The target was a bacterial DUF4351 domain-containing protein, or possibly one domain of it, with the sequence: MQITTSWMRQGIEQGIEREKTLILRQIKRKLGEINPALETKIMQLSIDDVEVLGEALFDFSTVEDLINWLNTLTA

The starting binder was a 122-residue nanobody (VHH) with the sequence: QVQLQESGGGLVQPGGSLRLSCAASGFTLRFYRMSWVRQAPGEGREWVSDINSDRGRTYYADSVKGRFTIARDNVKNTLYLLMDSLKSDDTAVYYCARLNYTLDTGEKTYYWGQGTQVTVSS

In silico complex, binder last:
């Protein structure tokens, strides 16, 4: 039986938000400034997709790589 | 300087097999949706197969399903089309293509290779 209280769920959600923010910062460090619409798309990803993004980021060379990779997630 | 170079085509008898290769340079292949498209003489281009970069999902035209396999090698940055049970109707120039999605416009464009000829003849 899994027991989750409101403050545990709030803590989990805050942790996910911090992970996304860290990954977005890493993207900006590697690729430079990115379009705000792209930032919004990244912040709306599922946690599983954000984690896959974090691994793929290591090998991105351009913002074009990021844009096209994100576009492959919906198929 | 996105470049796609197909190879591996040739003359083969019906029922035979071929493996086509598409060497990619100027970009990291696994971040893009990649396609094989073919064109028989006097015909329009016909979509054959796609591979999605994430999770490795593949898609096939009904005419080739079960006979062709799309695959990629991320180390070699190379896309493949493994063709089995070839028929005369498979005779065409086969092109490798990279889908390019432009965020600003939502436009989809393609970078095309030069093509490789596949001829299935008895």
């Amino acid at each position: 039986m899994q027991i989750t209280t409101s403050w545990m769920r709030q803590g989990i959600e805050q942790g996910i938000e911090r992970e996304k923010t860290l990954i977005l910062r890493q993207i900006k460090r590697k690729l430079g400034e990115i379009n705000p619409a792209l930032e919004t798309k990244i912040m709306q990803l599922s946690i599983d997709d954000v984690e896959v993004l974090g691994e793929a980021l290591f090998d991105f060379s351009t913002v074009e790589d990021l844009i096209n990779w994100l576009n492959t997630l919906t198929a | 300087q996105v470049q796609l170079q197909e190879s591996g085509g040739g003359l083969v008898q019906p029922g035979g097999s071929l493996r086509l290769s598409c060497a990619a340079s100027g970009f990291t292949l696994r971040f893009y949706r990649m396609s094989w498209v073919r064109q028989a003489p006097g015909e329009g281009r016909e979509w054959v197969s796609d591979i999605n970069s994430d999770r490795g999902r593949t898609y096939y035209a009904d005419s080739v399903k079960g006979r062709f396999t799309i695959a990629r090698d991320n180390v070699k940055n190379t896309l493949y089309l493994l063709m089995d049970s070839l028929k005369s109707d498979d005779t065409a120039v086969y092109y490798c293509a990279r889908l390019n999605y432009t965020l600003d416009t939502g436009e989809k464009t393609y970078y095309w290779g030069q093509g490789t000829q596949v001829t299935v003849s008895s």

The site on the target was largely helical, combining acidic residues (Asp49, Asp59, Glu64, Asp65) with hydrophobic ones (Leu38, Phe60, Ile67, Trp69). The nanobody's CDR1 loop lay against the stretch from Asp59 to Trp69, CDR2 reached Asp49, Thr72 and the terminal Ala75, and CDR3 met Asn35, Leu38 and the helix from Glu64 to Asn71. Residues are numbered sequentially along each chain, not by an antibody scheme. All structures and outcomes were computed, and none came from an experiment. Each variant was built on and compared with the best design so far, called the reference.

The first variant, p.Tyr32Asn, altered a CDR1 tyrosine that lay against target Asp65 and Asn68 and hydrogen-bonded to the side chain and backbone of Asp65. Predicted affinity decreased sharply. The variant could not be placed reliably on the target, so its contacts were unknown, but asparagine was probably too short to stand in for the ring and its hydroxyl.

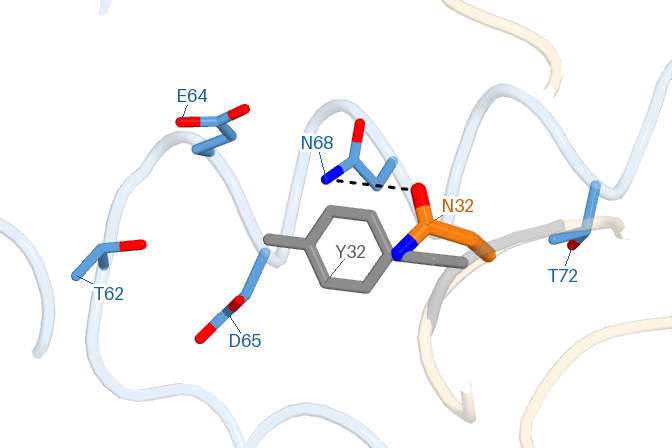
Close-up of p.Tyr32Asn, with the old side chain in gray, the new one in orange and target residues, including Asp65 and Asn68, in blue. The close-ups each come from a single predicted structure, whose polar contacts are dashed; the text goes by what most predictions agree on, which may be fewer bonds.

In p.Arg30Ser, serine replaced the CDR1 arginine that formed a salt bridge with target Asp59. This variant underperformed in silico. Its binding geometry was uncertain, although a short, neutral side chain could not have preserved the charge pairing, which likely explained the decline.

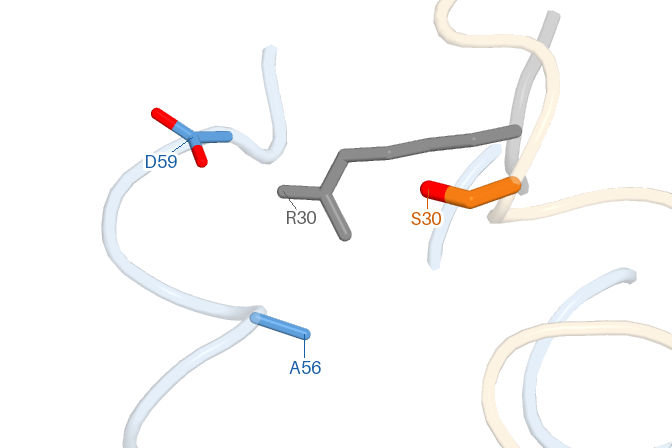
The p.Arg30Ser mutation beside target Ala56 and Asp59.

The mutation p.Tyr32Leu put an aliphatic side chain where tyrosine had engaged target Asp65 and Asn68. It was strongly disfavored by the calculation, and no dependable model of the complex emerged. Hydrophobic bulk alone was apparently insufficient against these polar partners.

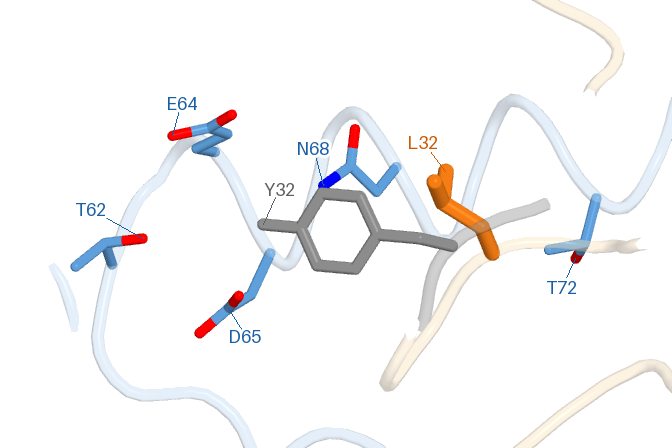
Binder position 32 in p.Tyr32Leu, near target Glu64, Asp65 and Asn68.

With p.Tyr32Lys, a positive charge took the place of the same tyrosine and its hydrogen bonds to target Asp65. Predicted binding was much weaker, again without a trustworthy pose. Lysine might have seemed suited to an acidic neighbor, but its failure alongside asparagine and leucine suggested a need for the shape and hydrogen bonding of tyrosine together.

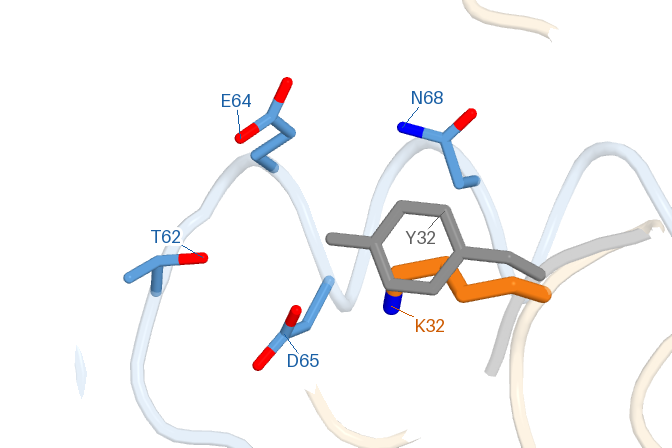
The p.Tyr32Lys variant laid onto the reference pose, with target Thr62, Glu64, Asp65 and Asn68.

The variant p.Leu99Thr/p.Lys108Glu changed CDR3, where Leu99 only grazed target Asn68 and Lys108 had no consistent partner. Predicted affinity increased, and the variant became the reference. Thr99 remained marginal to Asn68, while Glu108 brushed target Asn71. Elsewhere, binder Tyr101 gained packing against target Ile67, and binder Tyr59 lost a hydrogen bond to the backbone of target Ala75. The loop may have settled more favorably, though neither mutation could be credited separately.

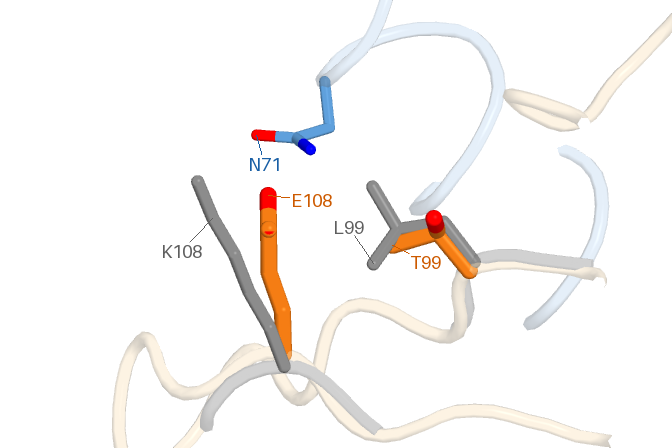
The mutations p.Leu99Thr/p.Lys108Glu, shown with target Asn71.

On this background, p.Tyr101Arg replaced the CDR3 tyrosine that rested on target Ile67 and Asn71 and bonded through its backbone to target Asn68. The calculation disfavored the change. Arginine kept the backbone hydrogen bond but lost the packing, suggesting that the ring made a contribution of its own.

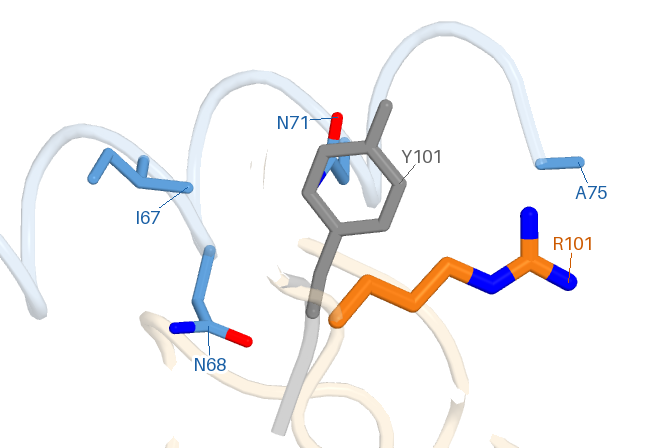
View of p.Tyr101Arg with target Ile67, Asn68, Asn71 and Ala75.

In CDR2, p.Asn52Leu altered a residue that made only glancing contact with target Thr72 and Ala75 in the reference. Predicted affinity was essentially unchanged, and the mutation was not retained. Leucine touched the same residues just as lightly, so there was probably little to gain or lose.

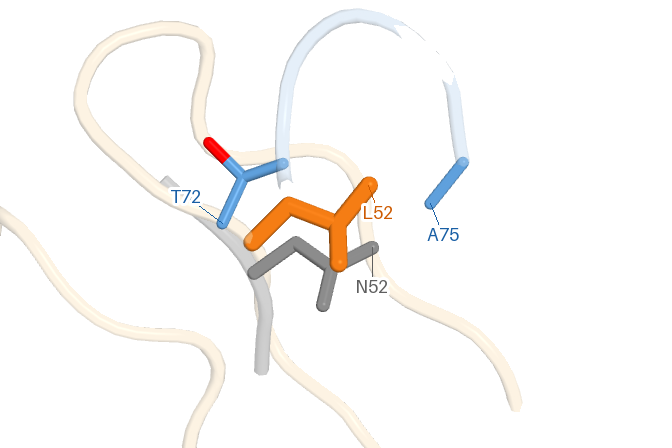
The p.Asn52Leu mutation next to target Thr72 and Ala75.

The nearby mutation p.Arg57Val shortened a CDR2 side chain that only skimmed target Ala75. The variant performed about as well as the reference in silico and was set aside. Valine made no persistent contact, consistent with a peripheral position where charge and length mattered little.

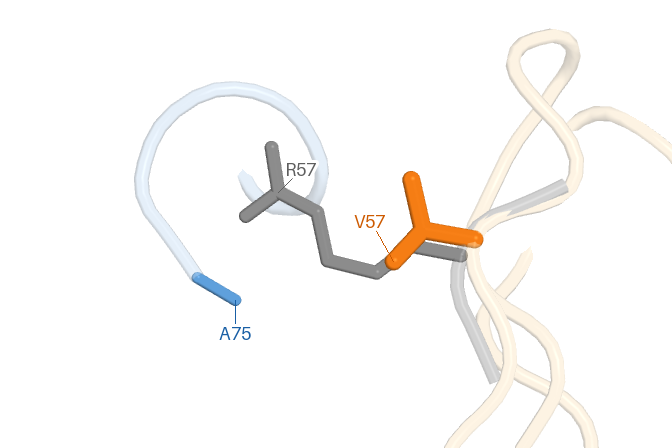
Close-up of p.Arg57Val and target Ala75.

The variant p.Phe31Asn/p.Tyr32Lys replaced adjacent aromatic residues in CDR1. Phe31 had nestled among target Asp59, Phe60, Asp65 and Trp69, sharing a backbone hydrogen bond with Trp69, while Tyr32 had contacted target Glu64, Asp65 and Asn68. A large decrease in predicted affinity followed, and the complex could not be modelled with confidence. Since p.Tyr32Lys had already been very damaging alone, the cost of losing Phe31 could not be separated out.

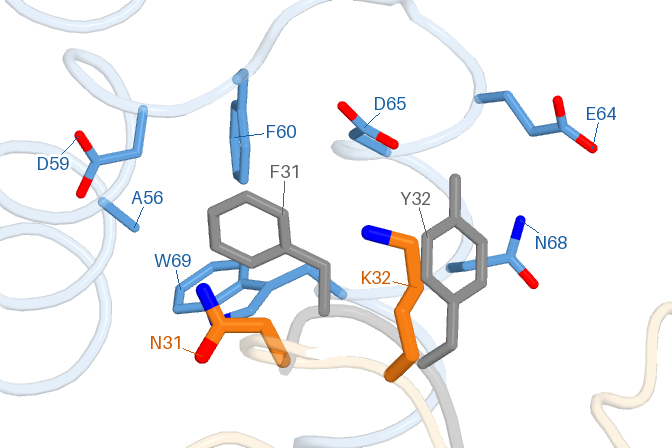
The p.Phe31Asn/p.Tyr32Lys variant superimposed on the reference pose, with target residues including Asp59, Phe60, Asp65 and Trp69.

Next, p.Ser53Gly removed a small CDR2 side chain that sat against target Thr72. This variant outperformed the reference in silico and replaced it. Gly53 itself scarcely reached Thr72, but binder Asn52 now packed against that residue and hydrogen-bonded to its backbone, and binder Arg30 gained packing against target Asp59. The benefit seemed indirect, with the small size or backbone freedom of glycine perhaps letting other residues fit more closely.

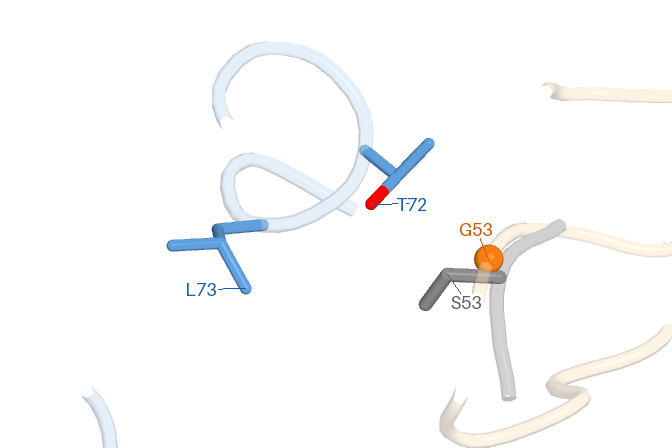
The site of p.Ser53Gly, with target Thr72 and Leu73.

The mutation p.Tyr101Leu exchanged the ring lying across target Ile67 and Asn71 for a smaller, branched group. Predicted binding was weaker. Leucine preserved the Asn71 contact and the backbone bond to target Asn68, but no longer packed against Ile67. Binder Asn100 gained a hydrogen bond to target Glu64, whereas binder Asn52 and Arg57 lost theirs to the target backbone. Both replacements of Tyr101 thus gave up Ile67, a plausible shared cause of their decline.

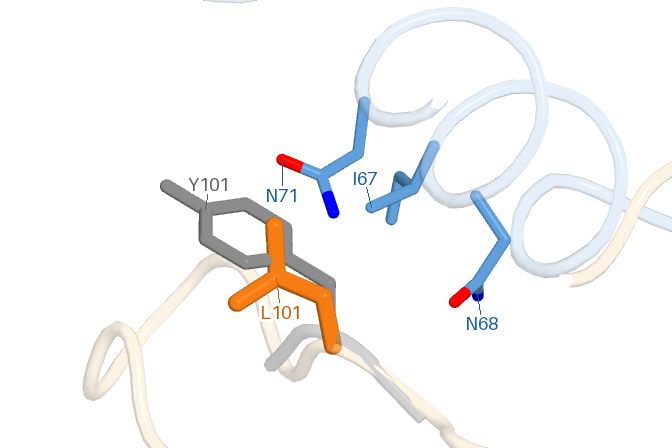
The p.Tyr101Leu mutation opposite target Ile67, Asn68 and Asn71.

In p.Arg57Glu/p.Leu103Arg, the affected residues were an arginine, by then hydrogen-bonded to the backbone of target Ala75, and a CDR3 leucine seated against target Asn35, Leu38 and Ile67. The pair underperformed in silico. Glu57 had no stable contact, and Arg103 only brushed Ile67. Among other shifts, binder Tyr101 traded packing against Ile67 for target Asn68. Placing a charge on a largely hydrophobic patch was a likely cause, although a cost from Glu57 could not be excluded.

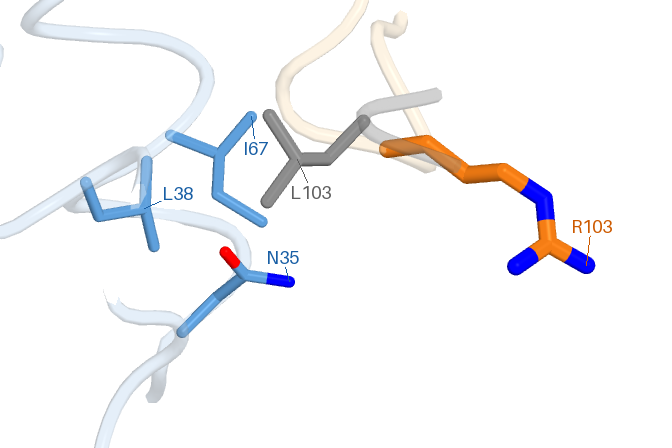
The p.Leu103Arg mutation with target Asn35, Leu38 and Ile67.

The variant p.Phe31Tyr/p.Arg57Ser added a hydroxyl to the ring lodged among target Asp59, Phe60, Asp65 and Trp69, and removed the arginine bonded to target Ala75. It was heavily disfavored by the calculation. Tyr31 gained contact with target Ala56 and a hydrogen bond to Asp59, but lost the Asp65 packing and the backbone bond to Trp69, while Ser57 found no lasting partner. Because position 57 had earlier tolerated valine, displacement of the ring by its hydroxyl seemed the likelier explanation, though that mutation was not tested alone.

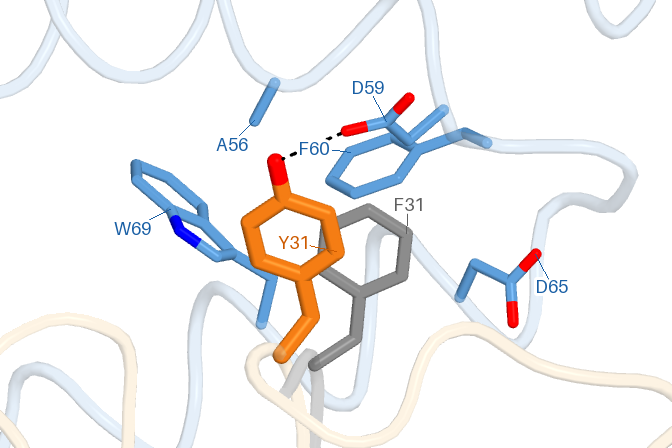
Close-up of p.Phe31Tyr among target Ala56, Asp59, Phe60, Asp65 and Trp69.

With p.Arg55Tyr, a neutral aromatic residue replaced the CDR2 arginine that formed a salt bridge with target Asp49. Predicted binding was stronger, and this variant was carried forward as the reference. Tyr55 hydrogen-bonded to Asp49 and also lay against target Val52 and Leu73, so it probably gained by covering hydrophobic surface while keeping the polar partner. Binder Arg57 and Tyr59 lost their hydrogen bonds to target Ala75, which suggested that these were dispensable.

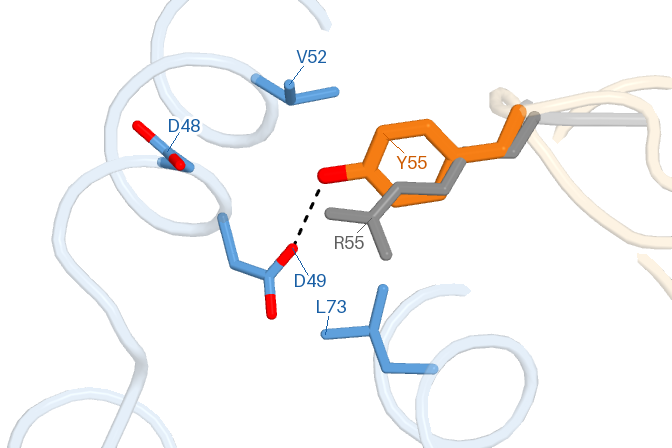
The p.Arg55Tyr mutation beside target Asp48, Asp49, Val52 and Leu73.

The variant p.Arg30Ser/p.Phe31Trp removed the arginine paired with target Asp59 and enlarged the ring enclosed by target Ala56, Asp59, Phe60, Asp65 and Trp69. Predicted affinity decreased steeply, and no reliable binding mode was found. As p.Arg30Ser alone had cost less on an earlier background, tryptophan may have added a penalty by being too large for the space.

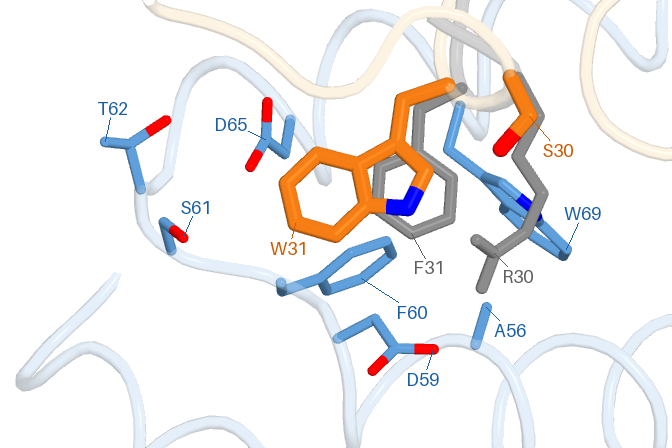
The p.Arg30Ser/p.Phe31Trp variant overlaid on the reference pose, with target residues including Ala56, Asp59, Phe60 and Trp69.

In p.Asn52Leu/p.Leu103Phe, leucine replaced the asparagine now bonded to the backbone of target Thr72, and phenylalanine replaced the leucine on target Asn35, Leu38 and Ile67. The calculation showed no clear preference, so the reference stood. Leu52 gave up Thr72 and rested on target Ala75, while Phe103 kept the old contacts and added target Ala37. Binder Glu108 also lost a hydrogen bond to target Asn71. Either both mutations were tolerated or their effects offset each other.

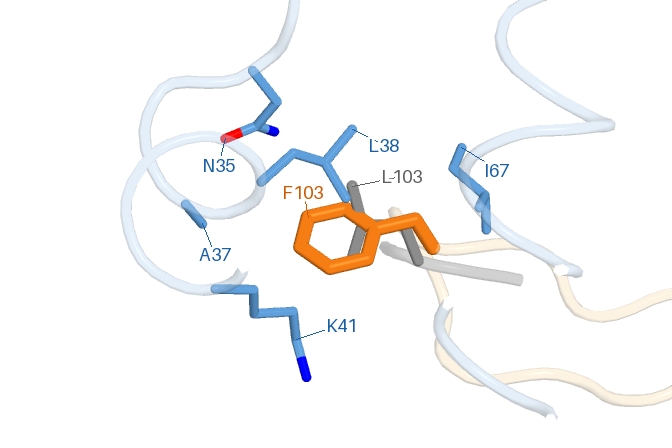
View of p.Leu103Phe with target Asn35, Ala37, Leu38, Lys41 and Ile67.

The mutation p.Asn100Lys introduced a positive charge at a CDR3 position in slight contact with target Glu64 and Asn68. Predicted binding was weaker, even though Lys100 formed a salt bridge with Glu64. The contacts did not explain this result. Possibly the new pair repaid little of the cost of desolvating lysine, since binder Arg98 already engaged Glu64.

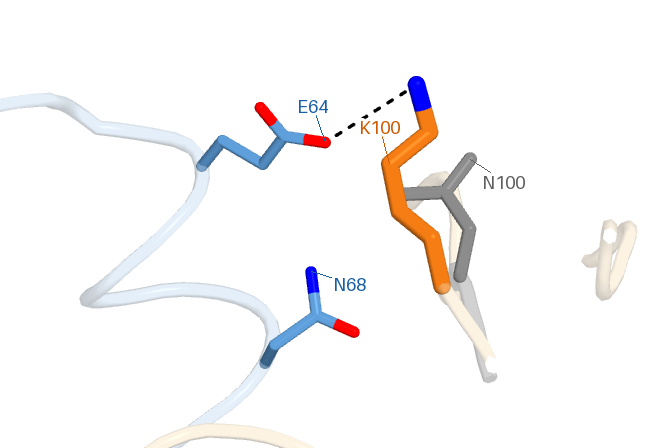
The p.Asn100Lys mutation near target Glu64 and Asn68.

The best design overall carried p.Ser53Gly/p.Arg55Tyr/p.Leu99Thr/p.Lys108Glu. It far outperformed the starting nanobody in silico, and its interface was predicted with confidence. Its sequence was: QVQLQESGGGLVQPGGSLRLSCAASGFTLRFYRMSWVRQAPGEGREWVSDINGDYGRTYYADSVKGRFTIARDNVKNTLYLLMDSLKSDDTAVYYCARTNYTLDTGEETYYWGQGTQVTVSS

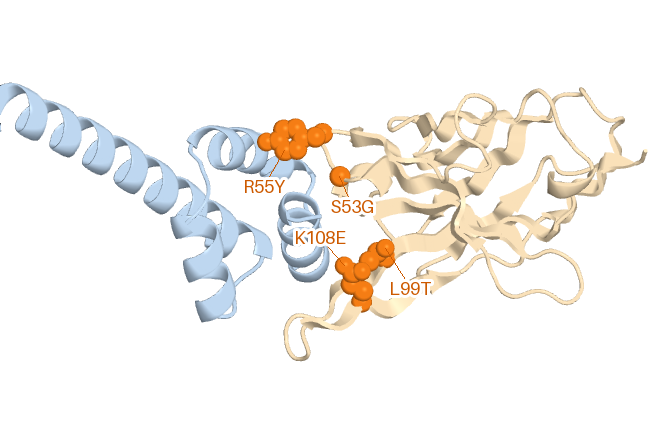
The whole final complex, with the target in pale blue, the binder in pale orange and the side chains that differ from the start as orange spheres.

Taken together, the predictions favored a binder anchored through CDR1, with arginine at position 30 paired to target Asp59, phenylalanine at 31 against target Phe60 and Trp69, and tyrosine at 32 bonded to target Asp65. In CDR3 they favored tyrosine at 101 over target Ile67 and Asn71, a hydrophobic residue at 103 against target Leu38 and Ile67, and Thr99 with Glu108 as a pair. In CDR2 they preferred glycine at 53 and tyrosine at 55, where one side chain could serve both target Asp49 and the hydrophobic Val52 and Leu73. Binder Arg98, paired with target Glu64, and binder Asp54, contacting target Val52 and Trp69, also belonged to the final interface but were never varied.

The calculation disfavored every replacement tried for binder Arg30, Tyr32 and Tyr101, as well as lysine at 100. Variants that altered Phe31 or put arginine at 103 also fared poorly, although each carried another mutation, whereas positions 52 and 57 appeared more tolerant. Despite the acidity of the site, added positive charge never improved predicted binding, and the predictions instead favored well-fitted side chains that combined packing with specific hydrogen bonds.